Q: What surface of the target does the binder cover?

A: The target is a DUF1273 domain-containing protein from Oscillospiraceae. The binder, a nanobody, covers a patch of helices and loops that takes in the target's C-terminal end, where hydrophobic side chains lie among charged ones. Every structure and outcome here is computed, and none comes from a measurement.

Q: The target sequence is: MYPKKKMMIVGSHTIAEPDRRVKLMISKLCGEGWHILVGDHSGLDAALQEYLRDMHTDWVRVYTARPRPQHNLDGWPVRRPPREGRWGGAPRHLQNTLAMTAAADCGMVLWDGRSMGTYFVMASLIEQGKSVWVYLPDRGGAHTLRTPEDLEKLLRAYVFPK

The starting nanobody is: QVQLAESGGGLVQAGGSLRLSCAASGRISGFVPMGWFRQAPGKERDFVAGIIMSSGSTYYADSVKGRFTITRDNYKNTLYLQMDSLKPEDTAVYYCKGTLYNFRTDEDEEVWGQGTLVTVSS

Numbering runs sequentially along each chain, without an antibody scheme, and each round is compared with the template, the best design so far. What comes of changing the binder's Pro33 to Phe, Gly50 to Lys and Arg104 to Leu?

A: The variant is expected to be a much weaker binder. In the template, Pro33 in CDR1 rests against the target's Met116, Val159 and Phe160, Gly50 in CDR2 grazes Phe160, and Arg104 in CDR3 meets Pro91. The variant cannot be placed reliably, so the cause stays unclear.

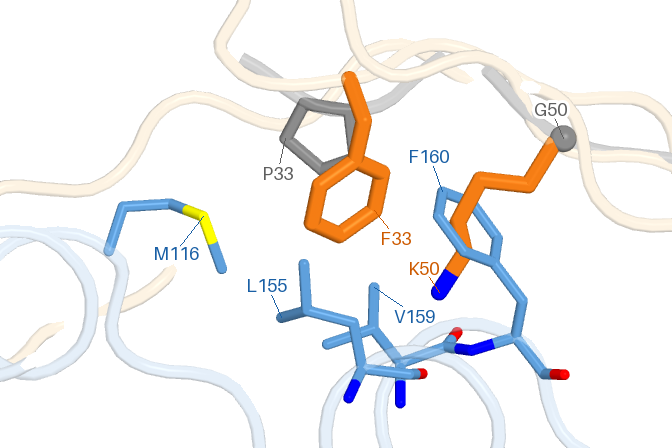
Pro33 to Phe and Gly50 to Lys are overlaid on the template's pose, with old side chains gray, new ones orange, and target Met116, Val159 and Phe160 blue. The close-ups each come from a single predicted structure, whose polar contacts are dashed; the text follows the consensus of the predictions, so the two can differ.

Q: What about Tyr101 to His?

A: This is expected to be a stronger binder, and it becomes the template. Either ring at this CDR3 position lies against the target's Met116, Gly117 and Phe120. The smaller histidine may fit more comfortably, but the unchanged partners don't explain the gain.

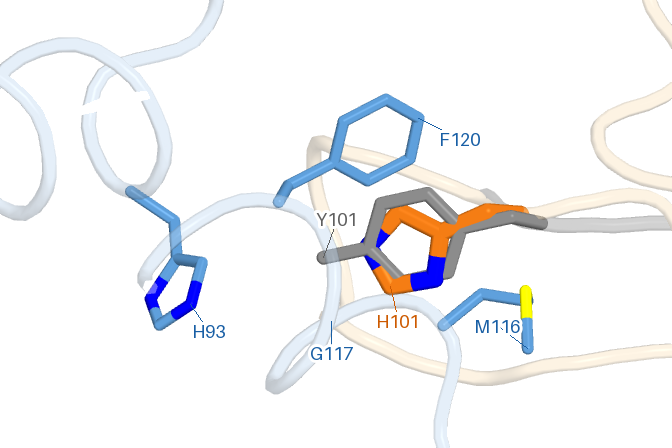
Tyr101 to His is shown with target His93, Met116, Gly117 and Phe120.

Q: And Val32 to Phe with His101 to Gln?

A: A far weaker binder is expected. Val32 in CDR1 nestles against the target's Met116, Tyr119 and Phe120, sharing that patch with His101. The variant has no dependable bound structure; phenylalanine may be too bulky, or glutamine a poor replacement for a ring.

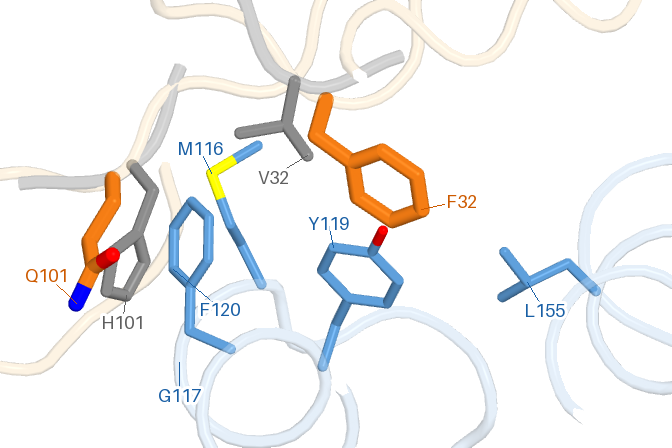
Val32 to Phe and His101 to Gln appear beside target Met116, Gly117, Tyr119 and Phe120.

Q: How do Tyr59 to Gly and Thr99 to Asn fare?

A: Together they are expected to make a stronger binder, and both are kept. Position 59 in CDR2 gives up most of its contact with the target's Arg156 and Phe160, while Asn99 in CDR3 settles against Met116, which threonine only brushes. The binder's Ser55 gains a hydrogen bond to target Glu152, and its Ser57 and Thr58 backbone gain bonds to Arg156. Binder Lys65 no longer sits near that like-charged arginine, though Pro33 loses contact with Met116 and Phe160. Removing the tyrosine may let CDR2 reseat, but neither substitution is tested alone.

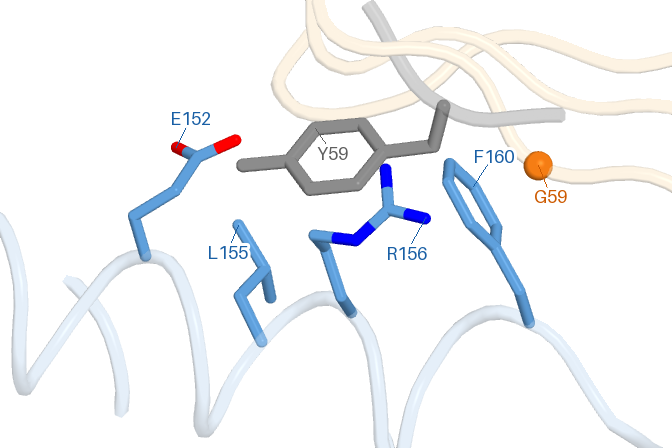
Tyr59 to Gly is shown with target Glu152, Arg156 and Phe160.

Q: What follows from Gly50 to Glu and Leu100 to Lys?

A: The pair is expected to give a much weaker binder. In the template, Gly50 skims the target's Phe160 and Leu100 in CDR3 skims Met116. Such light contacts don't account for the loss, and the variant's placement is uncertain.

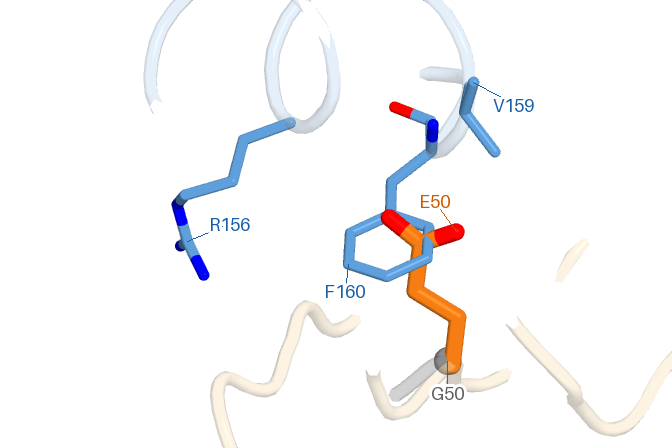
Gly50 to Glu is overlaid on the template's pose near target Arg156, Val159 and Phe160.

Q: Suppose Gly50 to Glu and Leu100 to Lys come with Asp106 to Asn?

A: Again the expectation is a far weaker binder. Asp106 in CDR3 lies against the target's His93 in the template, and making it neutral does not restore a credible complex.

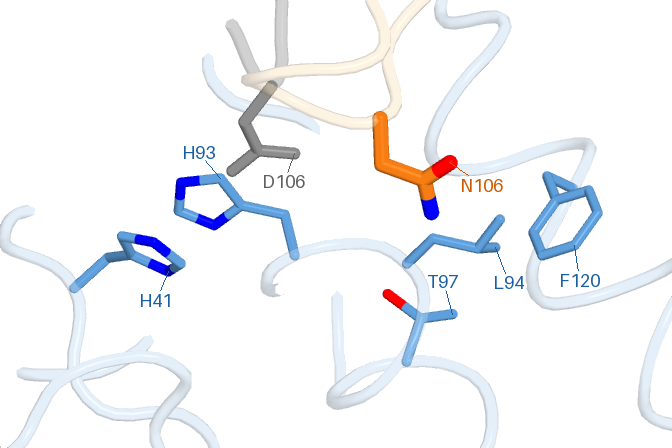
Asp106 to Asn is overlaid on the template's pose near target His93 and Leu94.

Q: And Gly50 to Ala with Leu100 to Ser?

A: This too is expected to be a much weaker binder. No trustworthy model shows what replaces the faint contacts with target Phe160 and Met116. Leu100 might support the shape of CDR3, but position 50 changes alongside it.

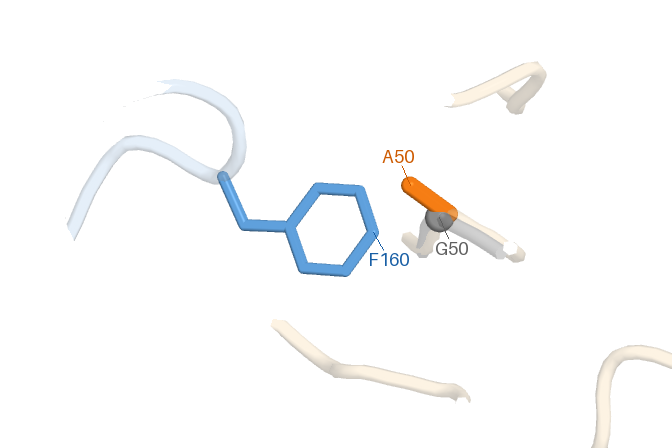
Gly50 to Ala is overlaid on the template's pose beside target Phe160.

Q: What happens with Pro33 to Ile, Gly50 to Glu and Met53 to Gly?

A: The result is expected to be a stronger binder, and all three enter the template. Ile33 keeps proline's contact with target Val159 and adds Phe160. Where glycine hardly reaches the target, Glu50 lies along Arg156 and Phe160 and forms salt bridges with Arg156 and Lys162. Position 53 in CDR2 makes no lasting contact either way. The binder's Val32, Phe37 and Phe47 pick up Leu155, Phe160 and Lys162 respectively, while its Phe47 leaves Pro161, Ile52 leaves Phe160, and Ser57 loses its bond to Glu152. An acid plausibly suits this basic patch, so the earlier Glu50 losses may reflect Lys100 or the absence of these companion substitutions.

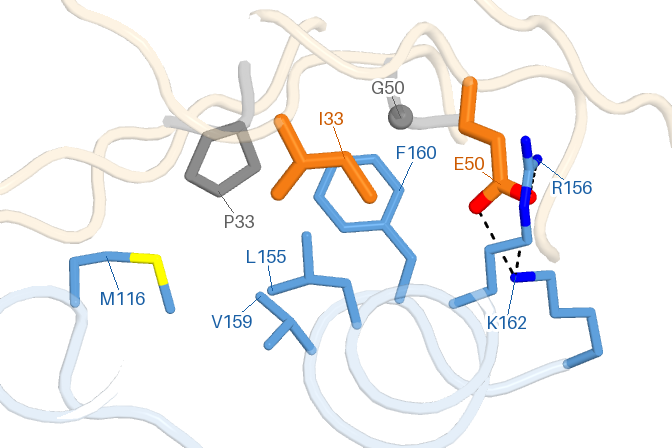
Pro33 to Ile and Gly50 to Glu appear with target Arg156, Val159, Phe160 and Lys162.

Q: What about Ile52 to Leu, Asp106 to Asn and Asp108 to Asn?

A: A much weaker binder is expected. In the template, Ile52 in CDR2 contacts the target's Glu152 and Arg156, Asp106 brushes His93, and Asp108 in CDR3 hydrogen-bonds to Ser115 and the backbone of Met116 and Gly117. None of the replacements holds a contact. The binder shifts, parting its Ile33 from Val159 and breaking its Glu110 salt bridge to Arg114. Losing the Asp108 carboxylate, a good acceptor for backbone NH groups, is one possible cause.

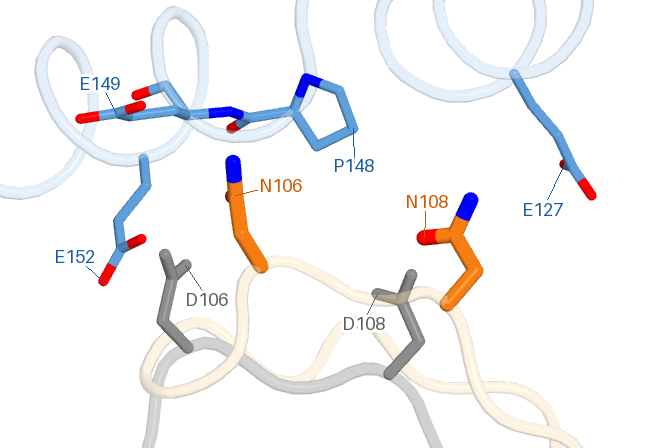
Asp108 to Asn and Asp106 to Asn appear near target Glu127, Pro148, Glu149 and Glu152, with the old binder overlaid on the new pose.

Q: How does a round with Glu50 to Gly and Asn99 to Ile go?

A: That design is expected to be a far weaker binder. Glycine cannot make the salt bridges to target Arg156 and Lys162, and branched isoleucine may fit poorly where Asn99 meets Met116 and Val159. No reliable arrangement emerges to confirm either idea.

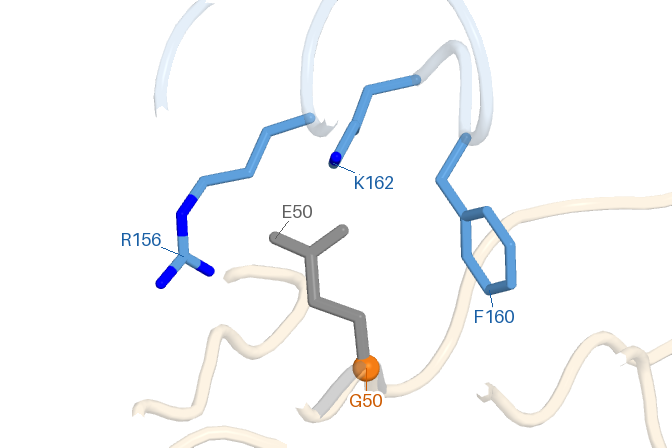
Glu50 to Gly is overlaid on the template's pose near target Arg156, Phe160 and Lys162.

Q: And Gly35 to Ile with Ile52 to Ser?

A: They are expected to yield a much weaker binder, with no convincing placement. Gly35 in CDR1 sits just within reach of target Phe160, so added bulk might crowd it. Serine also offers less surface than Ile52 to the target's Glu152 and Arg156.

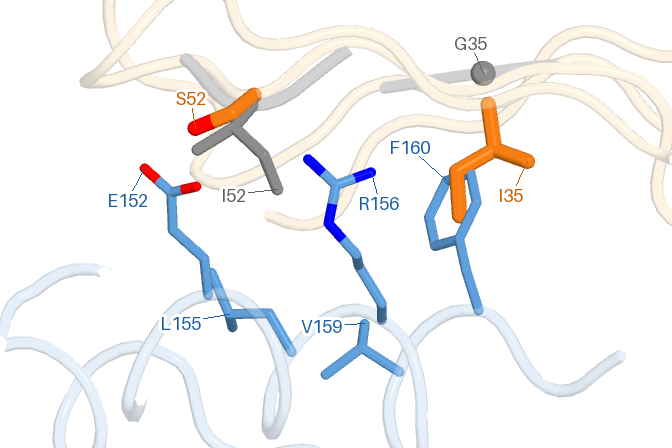
Ile52 to Ser and Gly35 to Ile are overlaid on the template's pose near target Glu152, Arg156 and Phe160.

Q: What if Glu50 to Gly and Asn99 to Ile are joined by Leu100 to Arg?

A: A far weaker binder is again expected. The Glu50 salt bridges are forfeited as before, and arginine brings a positive charge to where leucine grazes target Met116. With the complex so uncertain, the arginine's own effect is unknown.

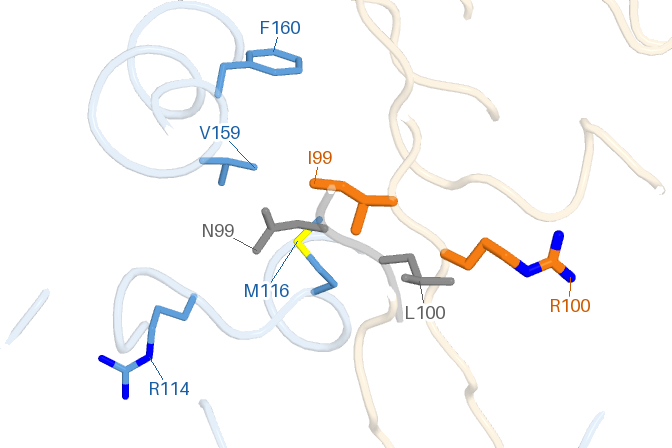
Asn99 to Ile and Leu100 to Arg appear with target Arg114, Met116, Val159 and Phe160.

Q: What does Ile33 to Lys do?

A: Alone, it is expected to make a far weaker binder. Ile33 touches the target's hydrophobic Val159 and Phe160. Burying a charge there is probably costly, although the lysine variant cannot be positioned with confidence.

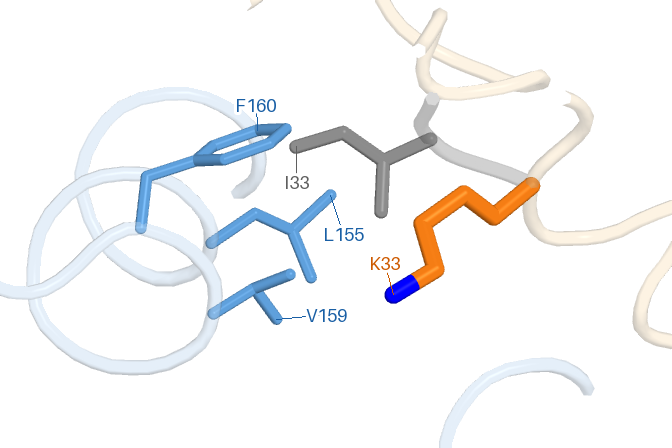
Ile33 to Lys is shown with target Leu155, Val159 and Phe160.

Q: How about Ser57 to Gly and Thr58 to Ile?

A: This CDR2 variant is expected to be a much weaker binder, and how it would sit is unclear. In the template, Ser57 hydrogen-bonds to target Arg156, which Thr58 only skims. Glycine removes the bonding hydroxyl and may also loosen the loop.

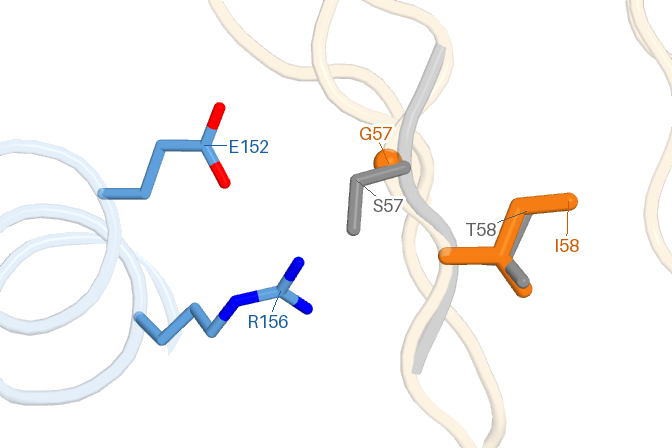
Ser57 to Gly and Thr58 to Ile are overlaid on the template's pose near target Glu152 and Arg156.

Q: And Glu50 to Gly, His101 to Tyr and Arg104 to Ala?

A: The three are expected to give a far weaker binder. Gly50 loses both salt bridges. Tyr101 stays against target Met116 and Gly117 but trades histidine's hydrogen bond to the Gly117 backbone for one to His93, while position 104 remains peripheral. The binder's Ile33 and Phe37 leave Phe160 and its Val32 leaves Leu155, and new contacts from Ile33, Phe47 and Ile52 apparently don't compensate.

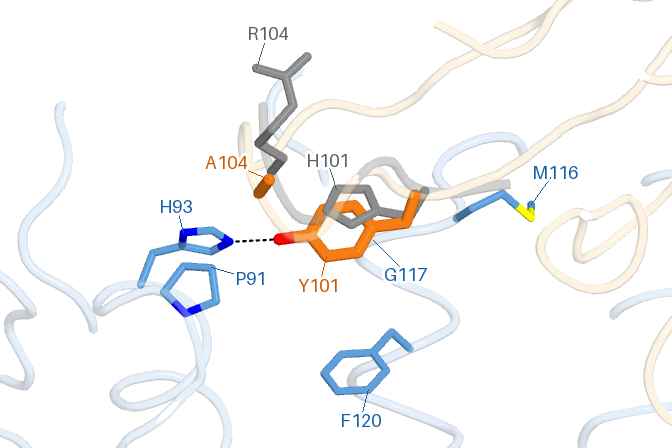
His101 to Tyr and Arg104 to Ala appear with target Pro91, His93, Met116 and Gly117.

Q: What comes of Met34 to Trp and Thr58 to Trp?

A: The expectation is a much weaker binder. Position 34 in CDR1 loses a faint contact with target Phe160, while the Trp58 backbone gains a hydrogen bond to Arg156 and binder Asp106 gains one to His93. These contacts don't explain the loss. The methionine usually points into a nanobody's core, where tryptophan may not fit.

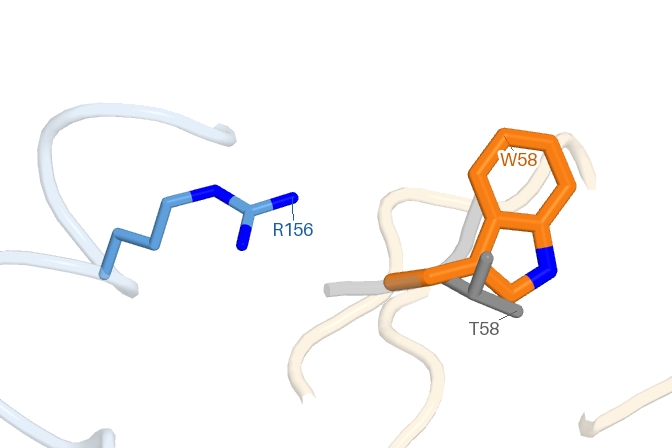
Thr58 to Trp is shown beside target Arg156.

Q: Which design is best overall?

A: It is the template carrying Pro33 to Ile, Gly50 to Glu, Met53 to Gly, Tyr59 to Gly, Thr99 to Asn and Tyr101 to His. It is expected to be a far stronger binder than the start, and its interface is predicted with confidence.

Its sequence is: QVQLAESGGGLVQAGGSLRLSCAASGRISGFVIMGWFRQAPGKERDFVAEIIGSSGSTGYADSVKGRFTITRDNYKNTLYLQMDSLKPEDTAVYYCKGNLHNFRTDEDEEVWGQGTLVTVSS

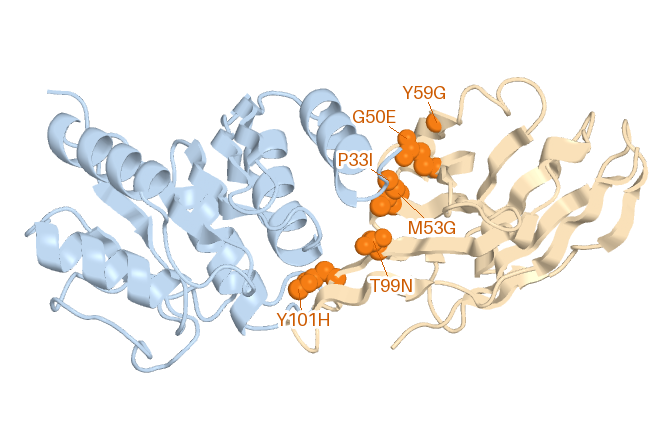
The whole final complex shows the target in pale blue and the binder in pale orange, with side chains that differ from the start as orange spheres.

Q: What does this target want from a binder?

A: The predictions favor hydrophobic side chains around target Phe160, supplied by the binder's Ile33, Phe37 and Phe47, with its Val32 on Met116, Tyr119 and Leu155 and its Phe103 on Leu94 and Phe120. Beside target Met116, they prefer histidine to tyrosine at binder position 101 and accommodate Asn99.

They also favor acids facing the polar rim: binder Glu50 at target Arg156 and Lys162, at least with its companion substitutions, Asp108 at the Ser115 to Gly117 stretch, and Glu110 at Arg114. The binder's Ile52, Ser55 and Ser57 complete the contact with target Glu152 and Arg156.

The clearest thing to avoid is lysine at binder position 33. Bulk at 32, 34 or 35 and replacement of Ile52, Ser57, Leu100 or Asp108 also accompany large predicted losses, though always alongside other substitutions.